User: What surface does this 63-residue minibinder cover on its target, a bacterial RNA methyltransferase?

Target: MREVLERRHDDLVVVLENIHDAHNASAILRSCDAFGVGRVALVYTNQVFPEISGGVAAKVQKWLQIDRFASAEDCVSALHDEGIKVYATELTDDAHDYLGVDFGEPCAIVLGNEHAGCSAEMVALADGAVIVPMAGFVQSLNVSVAAAVILAEIARQRREFQPGWSERKAAQLQRWTERESSGADSPGVV

Starting binder: QQSPFIAFVQELFDNFDNLELLKEYENMTIEEWYERFGESGEDGKMLADAFKRLIKEIIEEEQ

Folding the sequences together gives this model.
């Protein structure tokens, strides 16, 4: 378990804001696992986080730290307190092509509701906006596709980075060990 | 014109319930991955490894 956690980026956060569809949420979480994301934040203000499949849920609980926030303000404030820049995935006048953003520094990407996108509150609080540019008449990427594309670029930029061990990872391992000792419904660790 | 990488990711995600196609992707050579991504070298290898892991998880869950 320690070796898997050591490979995770704990200064890279994926924020799911009001993602409605369980398939989209599951696909985003699979991408987080595949690309070595260590942390996921849930910002659910007008709906409940969807029930994802047990297989995905077990792997996510084992390898990801999940934090829940009541609002965009609470989430962004917590990330900023850690020196993490927040990027909303939303088309704005000053949105950056994702290929031009430096993701080597501590960062979070926010994936918004399938219909509404990132909330106005999140966009206003974010440090910037990123897009995956599309060609064509009227095109938008599914949110889980956008997540995979952006996370792949982040992984490319960080391929020489060695995340290593941290106090956050030590706390995550300790919480898992305590669950195993209690005999409660524990995620499958190691 | 859409990049080959974005087009491939979109095709993959549109076909998460197509086990036959996903198993075809899992069996692709590294050179076939590079062609699908339009990317080679260490970046292409990293992408192939990450997407092979993603595909493997989906196949195991769907069976």
């Amino acid at each position: 378990m320690r070796e898997v956690l050591e490979r995770r980026h704990d200064d890279l956060v994926v924020v799911l804001e009001n993602i409605h569809d369980a398939h989209n949420a599951s696909a985003i979480l699979r991408s987080c696992d595949a690309f070595g994301v260590g942390r996921v934040a849930l910002v659910y203000t007008n709906q409940v986080f969807p029930e994802i499949s047990g297989g995905v849920a077990a792997k996510v609980q084992k390898w990801l730290q999940i934090d829940r926030f009541a609002s965009a303000e609470d989430c962004v404030s917590a990330l900023h307190d850690e020196g993490i820049k927040v990027y909303a995935t939303e088309l704005t006048d000053d949105a950056h092509d994702y290929l031009g953003v430096d993701f080597g520094e501590p960062c979070a990407i926010v994936l918004g509701n399938e219909h509404a996108g990132c909330s106005a509150e999140m966009v206003a609080l974010a440090d910037g906006a990123v897009i995956v540019p599309m060609a064509g008449f009227v095109q938008s990427l599914n949110v889980s596709v956008a997540a995979a594309v952006i996370l792949a670029e982040i992984a490319r930029q960080r391929r020489e980075f060695q995340p290593g061990w941290s106090e956050r990872k030590a706390a995550q391992l300790q919480r898992w060990t305590e669950r195993e000792s209690s005999g409660a419904d524990s995620p499958g660790v190691v | 014109q859409q990049s080959p990488f974005i087009a491939f990711v979109q095709e993959l995600f549109d076909n998460f319930d197509n086990l036959e196609l996903l198993k075809e992707y899992e069996n692709m050579t590294i050179e076939e991955w590079y062609e699908r991504f339009g990317e080679s070298g260490e970046d292409g290898k990293m992408l192939a490894d990450a997407f092979k892991r993603l595909i493997k998880e989906i196949i195991e869950e769907e069976q």

Expert: A largely helical one. The binder's first helix lies against the target's Leu141, Val145 and Val149. Its fourth helix crosses the target's Phe35 and Ala152, with Arg156 and Arg159 at one end and Arg30 and Lys59 at the other. Every structure and effect on binding here is computed rather than measured.

User: Give me a call on Phe51His with Arg53Glu in the binder: keep, cut or indifferent?

Expert: Cut; predicted binding is far worse. In the parent, the best design so far, Phe51 rests against the target's Phe35, while Arg53 grazes its Asp33 and Ala34. The variant has no reliable placement. Histidine may be too polar for that aromatic contact, and glutamate may repel Asp33, but their effects can't be separated.

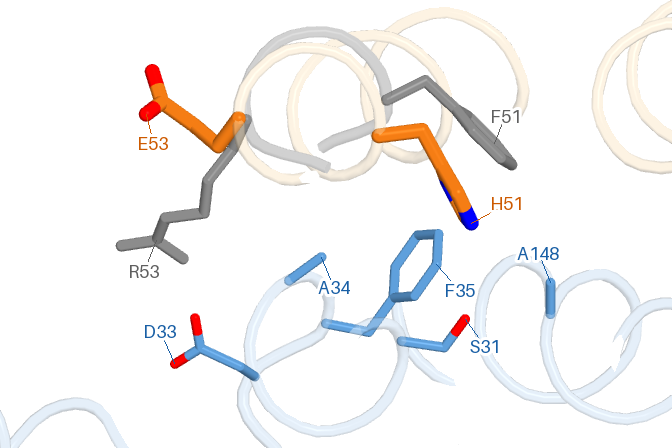
Phe51His and Arg53Glu overlaid on the parent's pose near the target's Asp33, Ala34 and Phe35, with old side chains gray, new ones orange and target residues blue. In every panel, a dashed line is a polar contact in that particular model; the description keeps to bonds found in a majority of the models.

User: What does Glu57Ser do to complex formation?

Expert: It is predicted to be disfavoured. Glu57 forms a salt bridge with the target's Lys59, though it also sits near the like-charged Asp33. Serine removes both interactions, and the binder no longer settles convincingly. In this parent, the bridge seems to outweigh the repulsion.

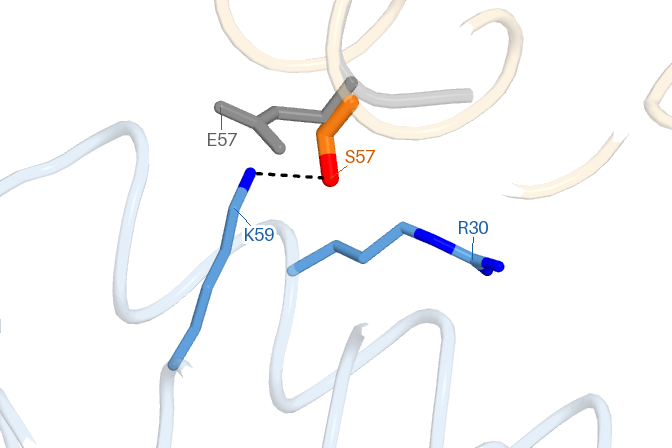
Glu57Ser beside the target's Arg30 and Lys59.

User: Gain, loss or no change from Phe51Leu with Glu57Ala?

Expert: A large predicted loss, leaving the pose uncertain. Leucine stays hydrophobic but offers the target's Phe35 no ring, and alanine cannot pair with its Lys59. Either could be responsible.

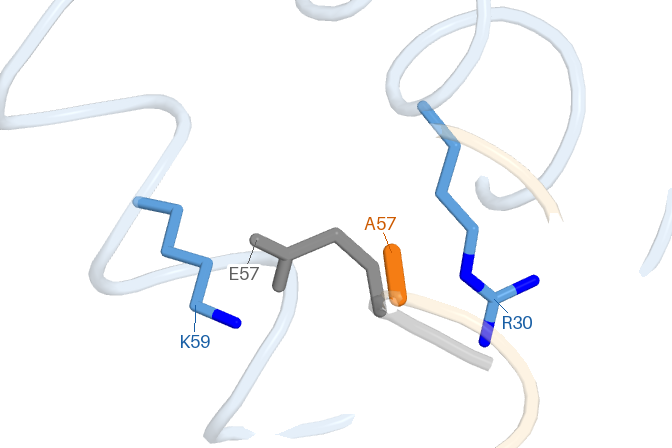
Glu57Ala overlaid on the parent's pose, by the target's Arg30 and Lys59.

User: Does the Glu61Ser variant hold onto the target as well as the parent?

Expert: No, it is predicted to hold on far less well. Glu61 makes a salt bridge with the target's Arg30 and a hydrogen bond with its Ser53. Short, neutral serine cannot replace the charge pairing, which may be why no dependable pose emerges.

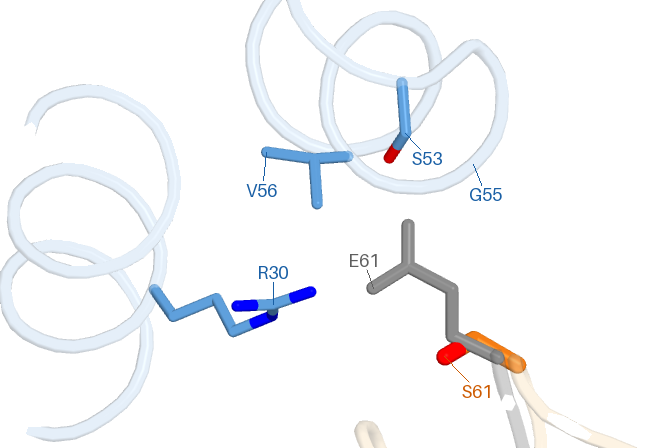
Glu61Ser overlaid on the parent's pose, near the target's Arg30 and Ser53.

User: What's your call on Gln10Leu with Met46Tyr?

Expert: Cut; modelled binding worsens sharply, and the placement becomes unreliable. The parent's Gln10 touches the target's Leu141, and Met46 lies along its Ala155 and Arg156. A rigid tyrosine may fit poorly where flexible methionine sits, but leucine also strips away a polar group, so the cause stays open.

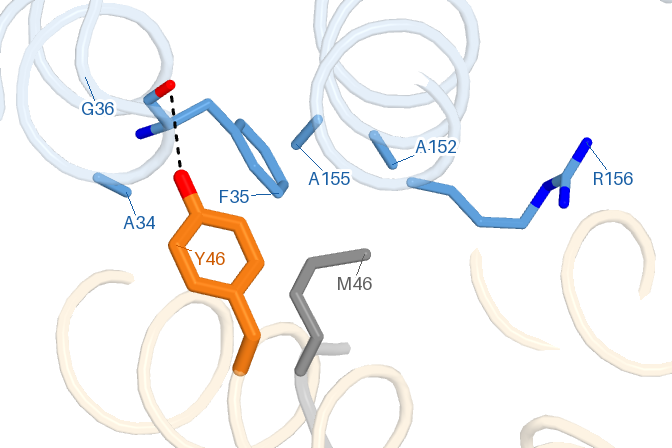
Met46Tyr near the target's Phe35, Ala155 and Arg156.

User: Predict the effect of Glu57Ser with Glu61Asp on complex formation.

Expert: It is predicted to be strongly favoured, so this becomes the parent. Ser57 gives up the bridge to the target's Lys59 and hydrogen-bonds to its Arg30. Asp61 keeps the Arg30 salt bridge and meets the target's Gly55 instead of Ser53. The binder's Phe16 and Leu54 also gain contacts with the target's Ala27 and Ala34, respectively.

Since Glu57Ser alone fares worse, aspartate makes the difference in this background, although it isn't tested alone. Perhaps two shorter side chains fit around Arg30 better together.

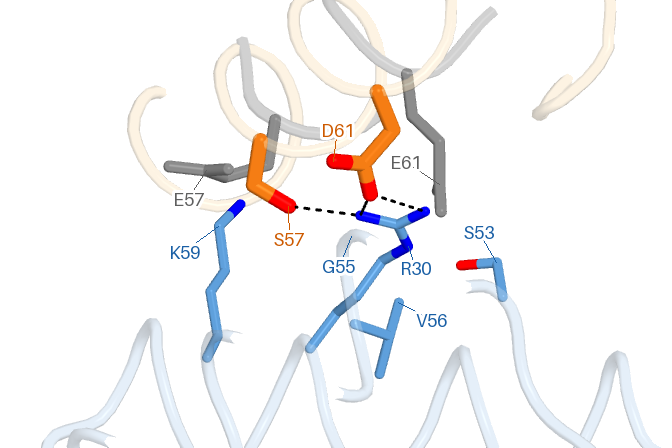
Glu57Ser and Glu61Asp near the target's Arg30, Gly55 and Lys59.

User: Is Arg53Tyr a gain, a loss or no change?

Expert: A predicted gain, and it joins the parent. Arg53 touches the target's Ala34 and hydrogen-bonds to its backbone. Tyr53 lies across both Ala34 and Asp33, hydrogen-bonding to the latter, and the binder's Leu47 now reaches the target's Phe35. Tyrosine plausibly suits this spot by combining a broad packing surface with a polar tip.

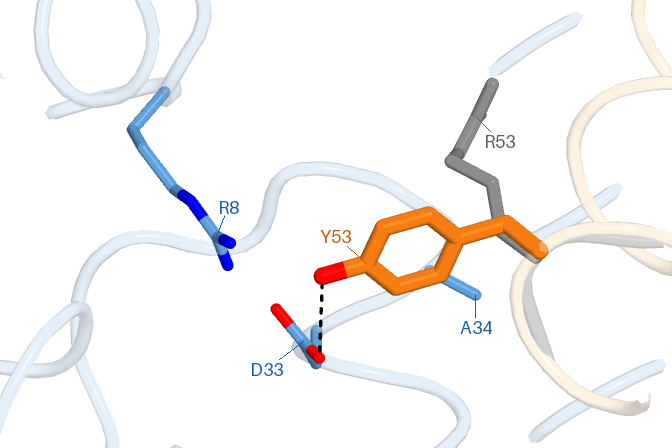
Arg53Tyr beside the target's Asp33 and Ala34.

User: With Phe13His and Met46Phe, does the binder hold on as well as before?

Expert: No, its predicted hold is much weaker. Phe13 nestles among the target's Ala27, Ser144, Val145 and Ala148. His13 adds a hydrogen bond to Ser144 but loses both alanines. Phe46 keeps methionine's contacts with the target's Ala155 and Arg159 but misses Arg156, whose salt bridge with the binder's Glu39 also disappears. This round cannot divide the blame.

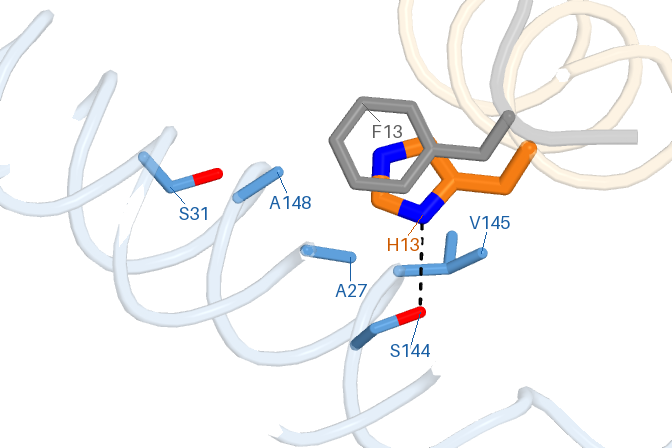
Phe13His among the target's Ala27, Ser144, Val145 and Ala148.

User: And Phe13His alone: keep, cut or indifferent?

Expert: Cut; predicted binding falls steeply even without Met46Phe. Histidine again bonds to the target's Ser144 while leaving Ala27 and Ala148. Farther off, the binder's Glu39 and Asp61 lose salt bridges to the target's Arg156 and Lys59, respectively. One hydrogen bond apparently cannot compensate for poorer filling of a mostly nonpolar pocket.

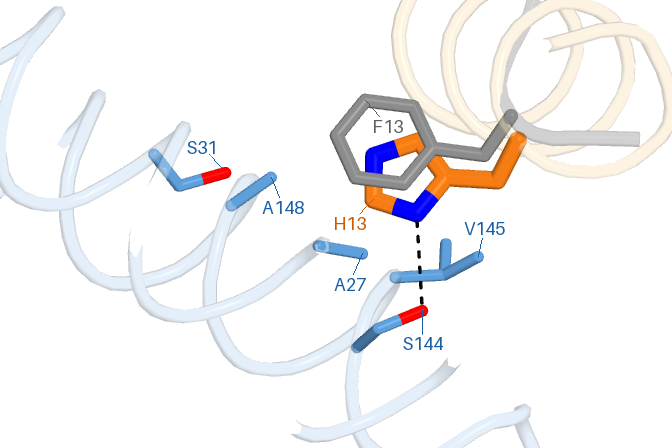
Phe13His near the target's Ala27, Ser144 and Ala148, with the parent overlaid on the new pose.

User: How does Ile58Ala affect complex formation?

Expert: It is predicted to be strongly disfavoured. Both residues touch the target's Arg30, so the local contacts explain little. However, the binder's Phe16 shifts from the target's Ala27 to Arg30, and the distant Glu39 bridge to the target's Arg156 breaks. Isoleucine's bulk may help seat the whole helix.

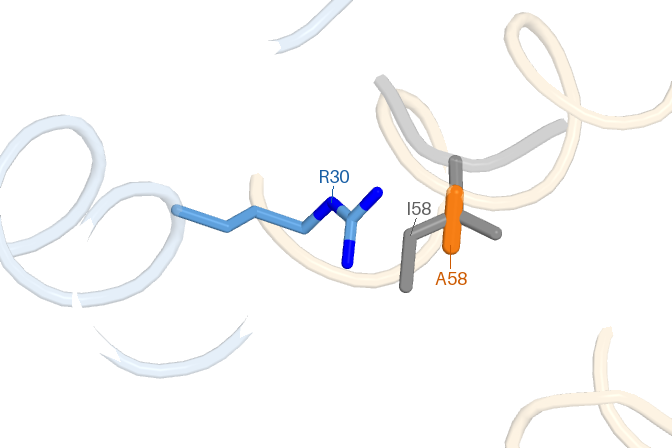
Ile58Ala against the target's Arg30.

User: Gain, loss or no change from Ala50Gly?

Expert: A predicted loss. Ala50 presses its methyl group against the target's Phe35, whereas glycine only brushes Phe35 and Ala34. The binder's Phe51 picks up the target's Ala148, but Leu47 slips off Phe35 and Glu39 loses its salt bridge. Glycine probably leaves a gap, and it also tends to destabilise helices.

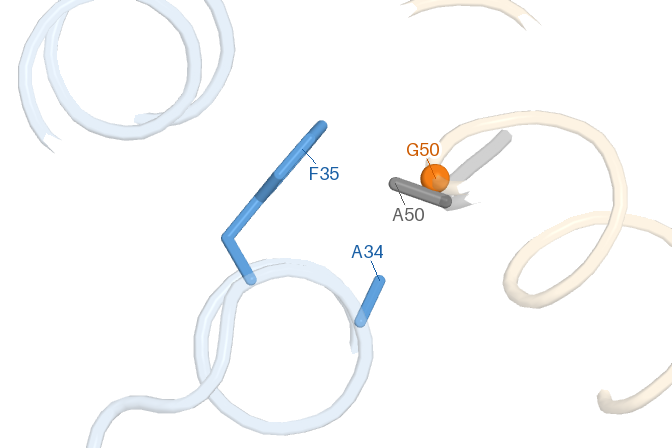
Ala50Gly beside the target's Ala34 and Phe35.

User: Does the Asp61Glu variant keep the parent's hold?

Expert: Yes, it is expected to hold about as well, so the parent keeps aspartate. Glutamate retains the target's Arg30 and Gly55, though the bridge to its Lys59 and Ser57's hydrogen bond to Arg30 both go. With Tyr53 in the binder, either acid seems to serve, so aspartate's earlier advantage appears to depend on context.

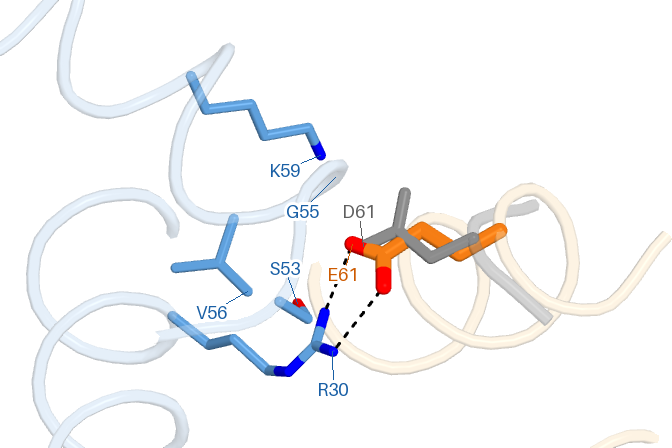
Asp61Glu near the target's Arg30, Gly55 and Lys59.

User: Keep, cut or indifferent on Asp61Phe?

Expert: Cut; computed binding is far poorer, with no trustworthy pose. Phenylalanine cannot reproduce aspartate's salt bridges to the target's Arg30 and Lys59. Small serine and bulky phenylalanine both fare badly here, which points to negative charge as what matters.

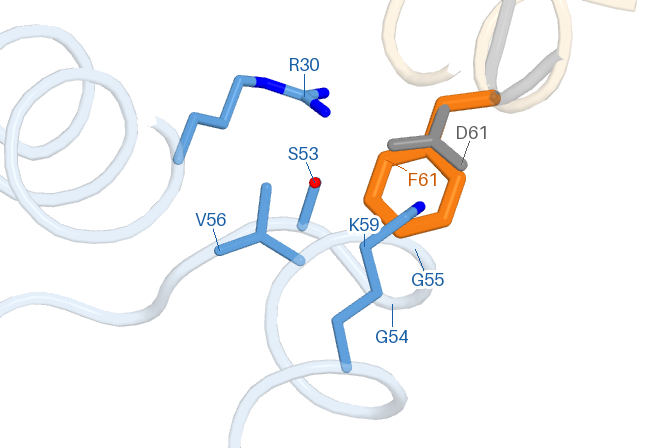
Asp61Phe overlaid on the parent's pose, near the target's Arg30, Gly55 and Lys59.

User: Predict what Ala50Leu does to complex formation.

Expert: It is disfavoured in the prediction. Leucine still contacts the target's Phe35, but the binder's Leu47 no longer does, suggesting crowding. With glycine also worse, the space looks best suited to a methyl group.

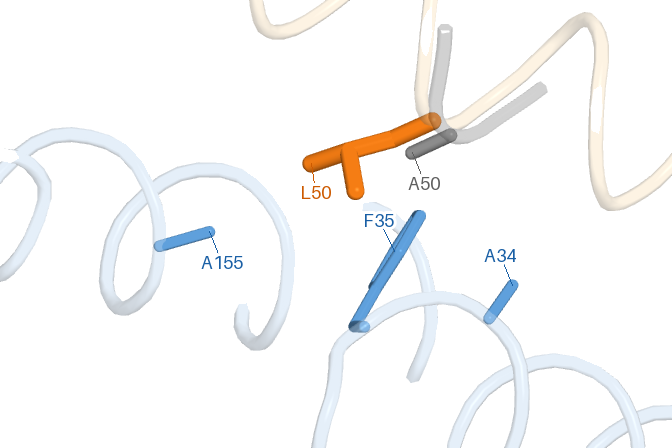
Ala50Leu near the target's Ala34, Phe35 and Ala155.

User: Does Phe16Leu bring a gain, a loss or no change?

Expert: Essentially no predicted change, and the parent stays. Phe16, in a binder loop, leans on the target's Ala27, which leucine only skims. That contact seems to contribute little.

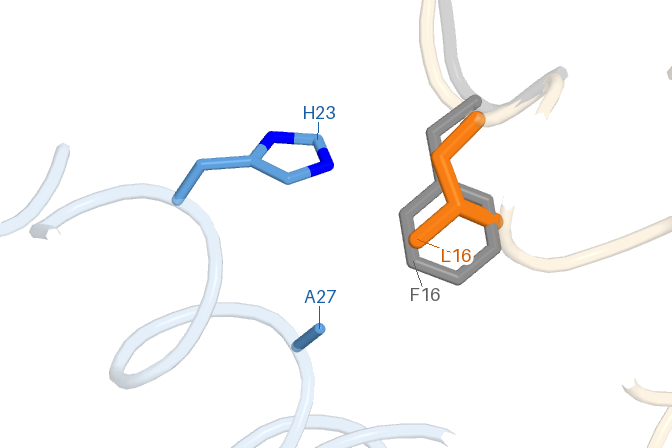
Phe16Leu beside the target's His23 and Ala27.

User: Which design comes out best overall?

Expert: The one carrying Arg53Tyr, Glu57Ser and Glu61Asp. It has a confidently modelled interface and is predicted to bind far better than the starting design.

Its sequence is: QQSPFIAFVQELFDNFDNLELLKEYENMTIEEWYERFGESGEDGKMLADAFKYLIKSIIEDEQ

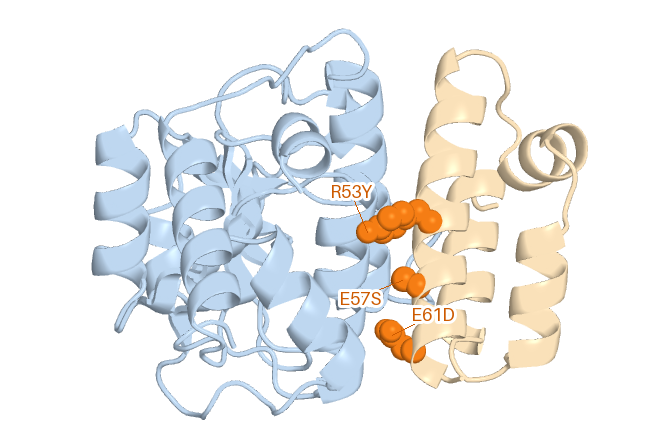
The final complex, with the target pale blue, the binder pale orange and side chains that differ from the start as orange spheres.

User: So what does this target want from a binder?

Expert: The predictions favour a snug nonpolar centre flanked by acids. On the binder, that means phenylalanine at 13 for the pocket by the target's Ala27 and Ala148, alanine at 50 against its Phe35, and isoleucine's bulk at 58 against its Arg30. The binder's Phe51 and Met46 look worth retaining, though each is only changed alongside another mutation.

At the polar edge, the predictions favour tyrosine at binder position 53 for the target's Asp33 and Ala34, and an acid at 61 for its Arg30. Serine at 57 helps when introduced with Asp61, but not alone. At the other end, the binder's Glu39, Glu42 and Asp43 meet the target's Arg156 and Arg159, although no round mutates them.

Binder position 16 tolerates leucine. The changes to avoid, by these predictions, are histidine at 13, glycine or leucine at 50, alanine at 58, and an uncharged side chain at 61.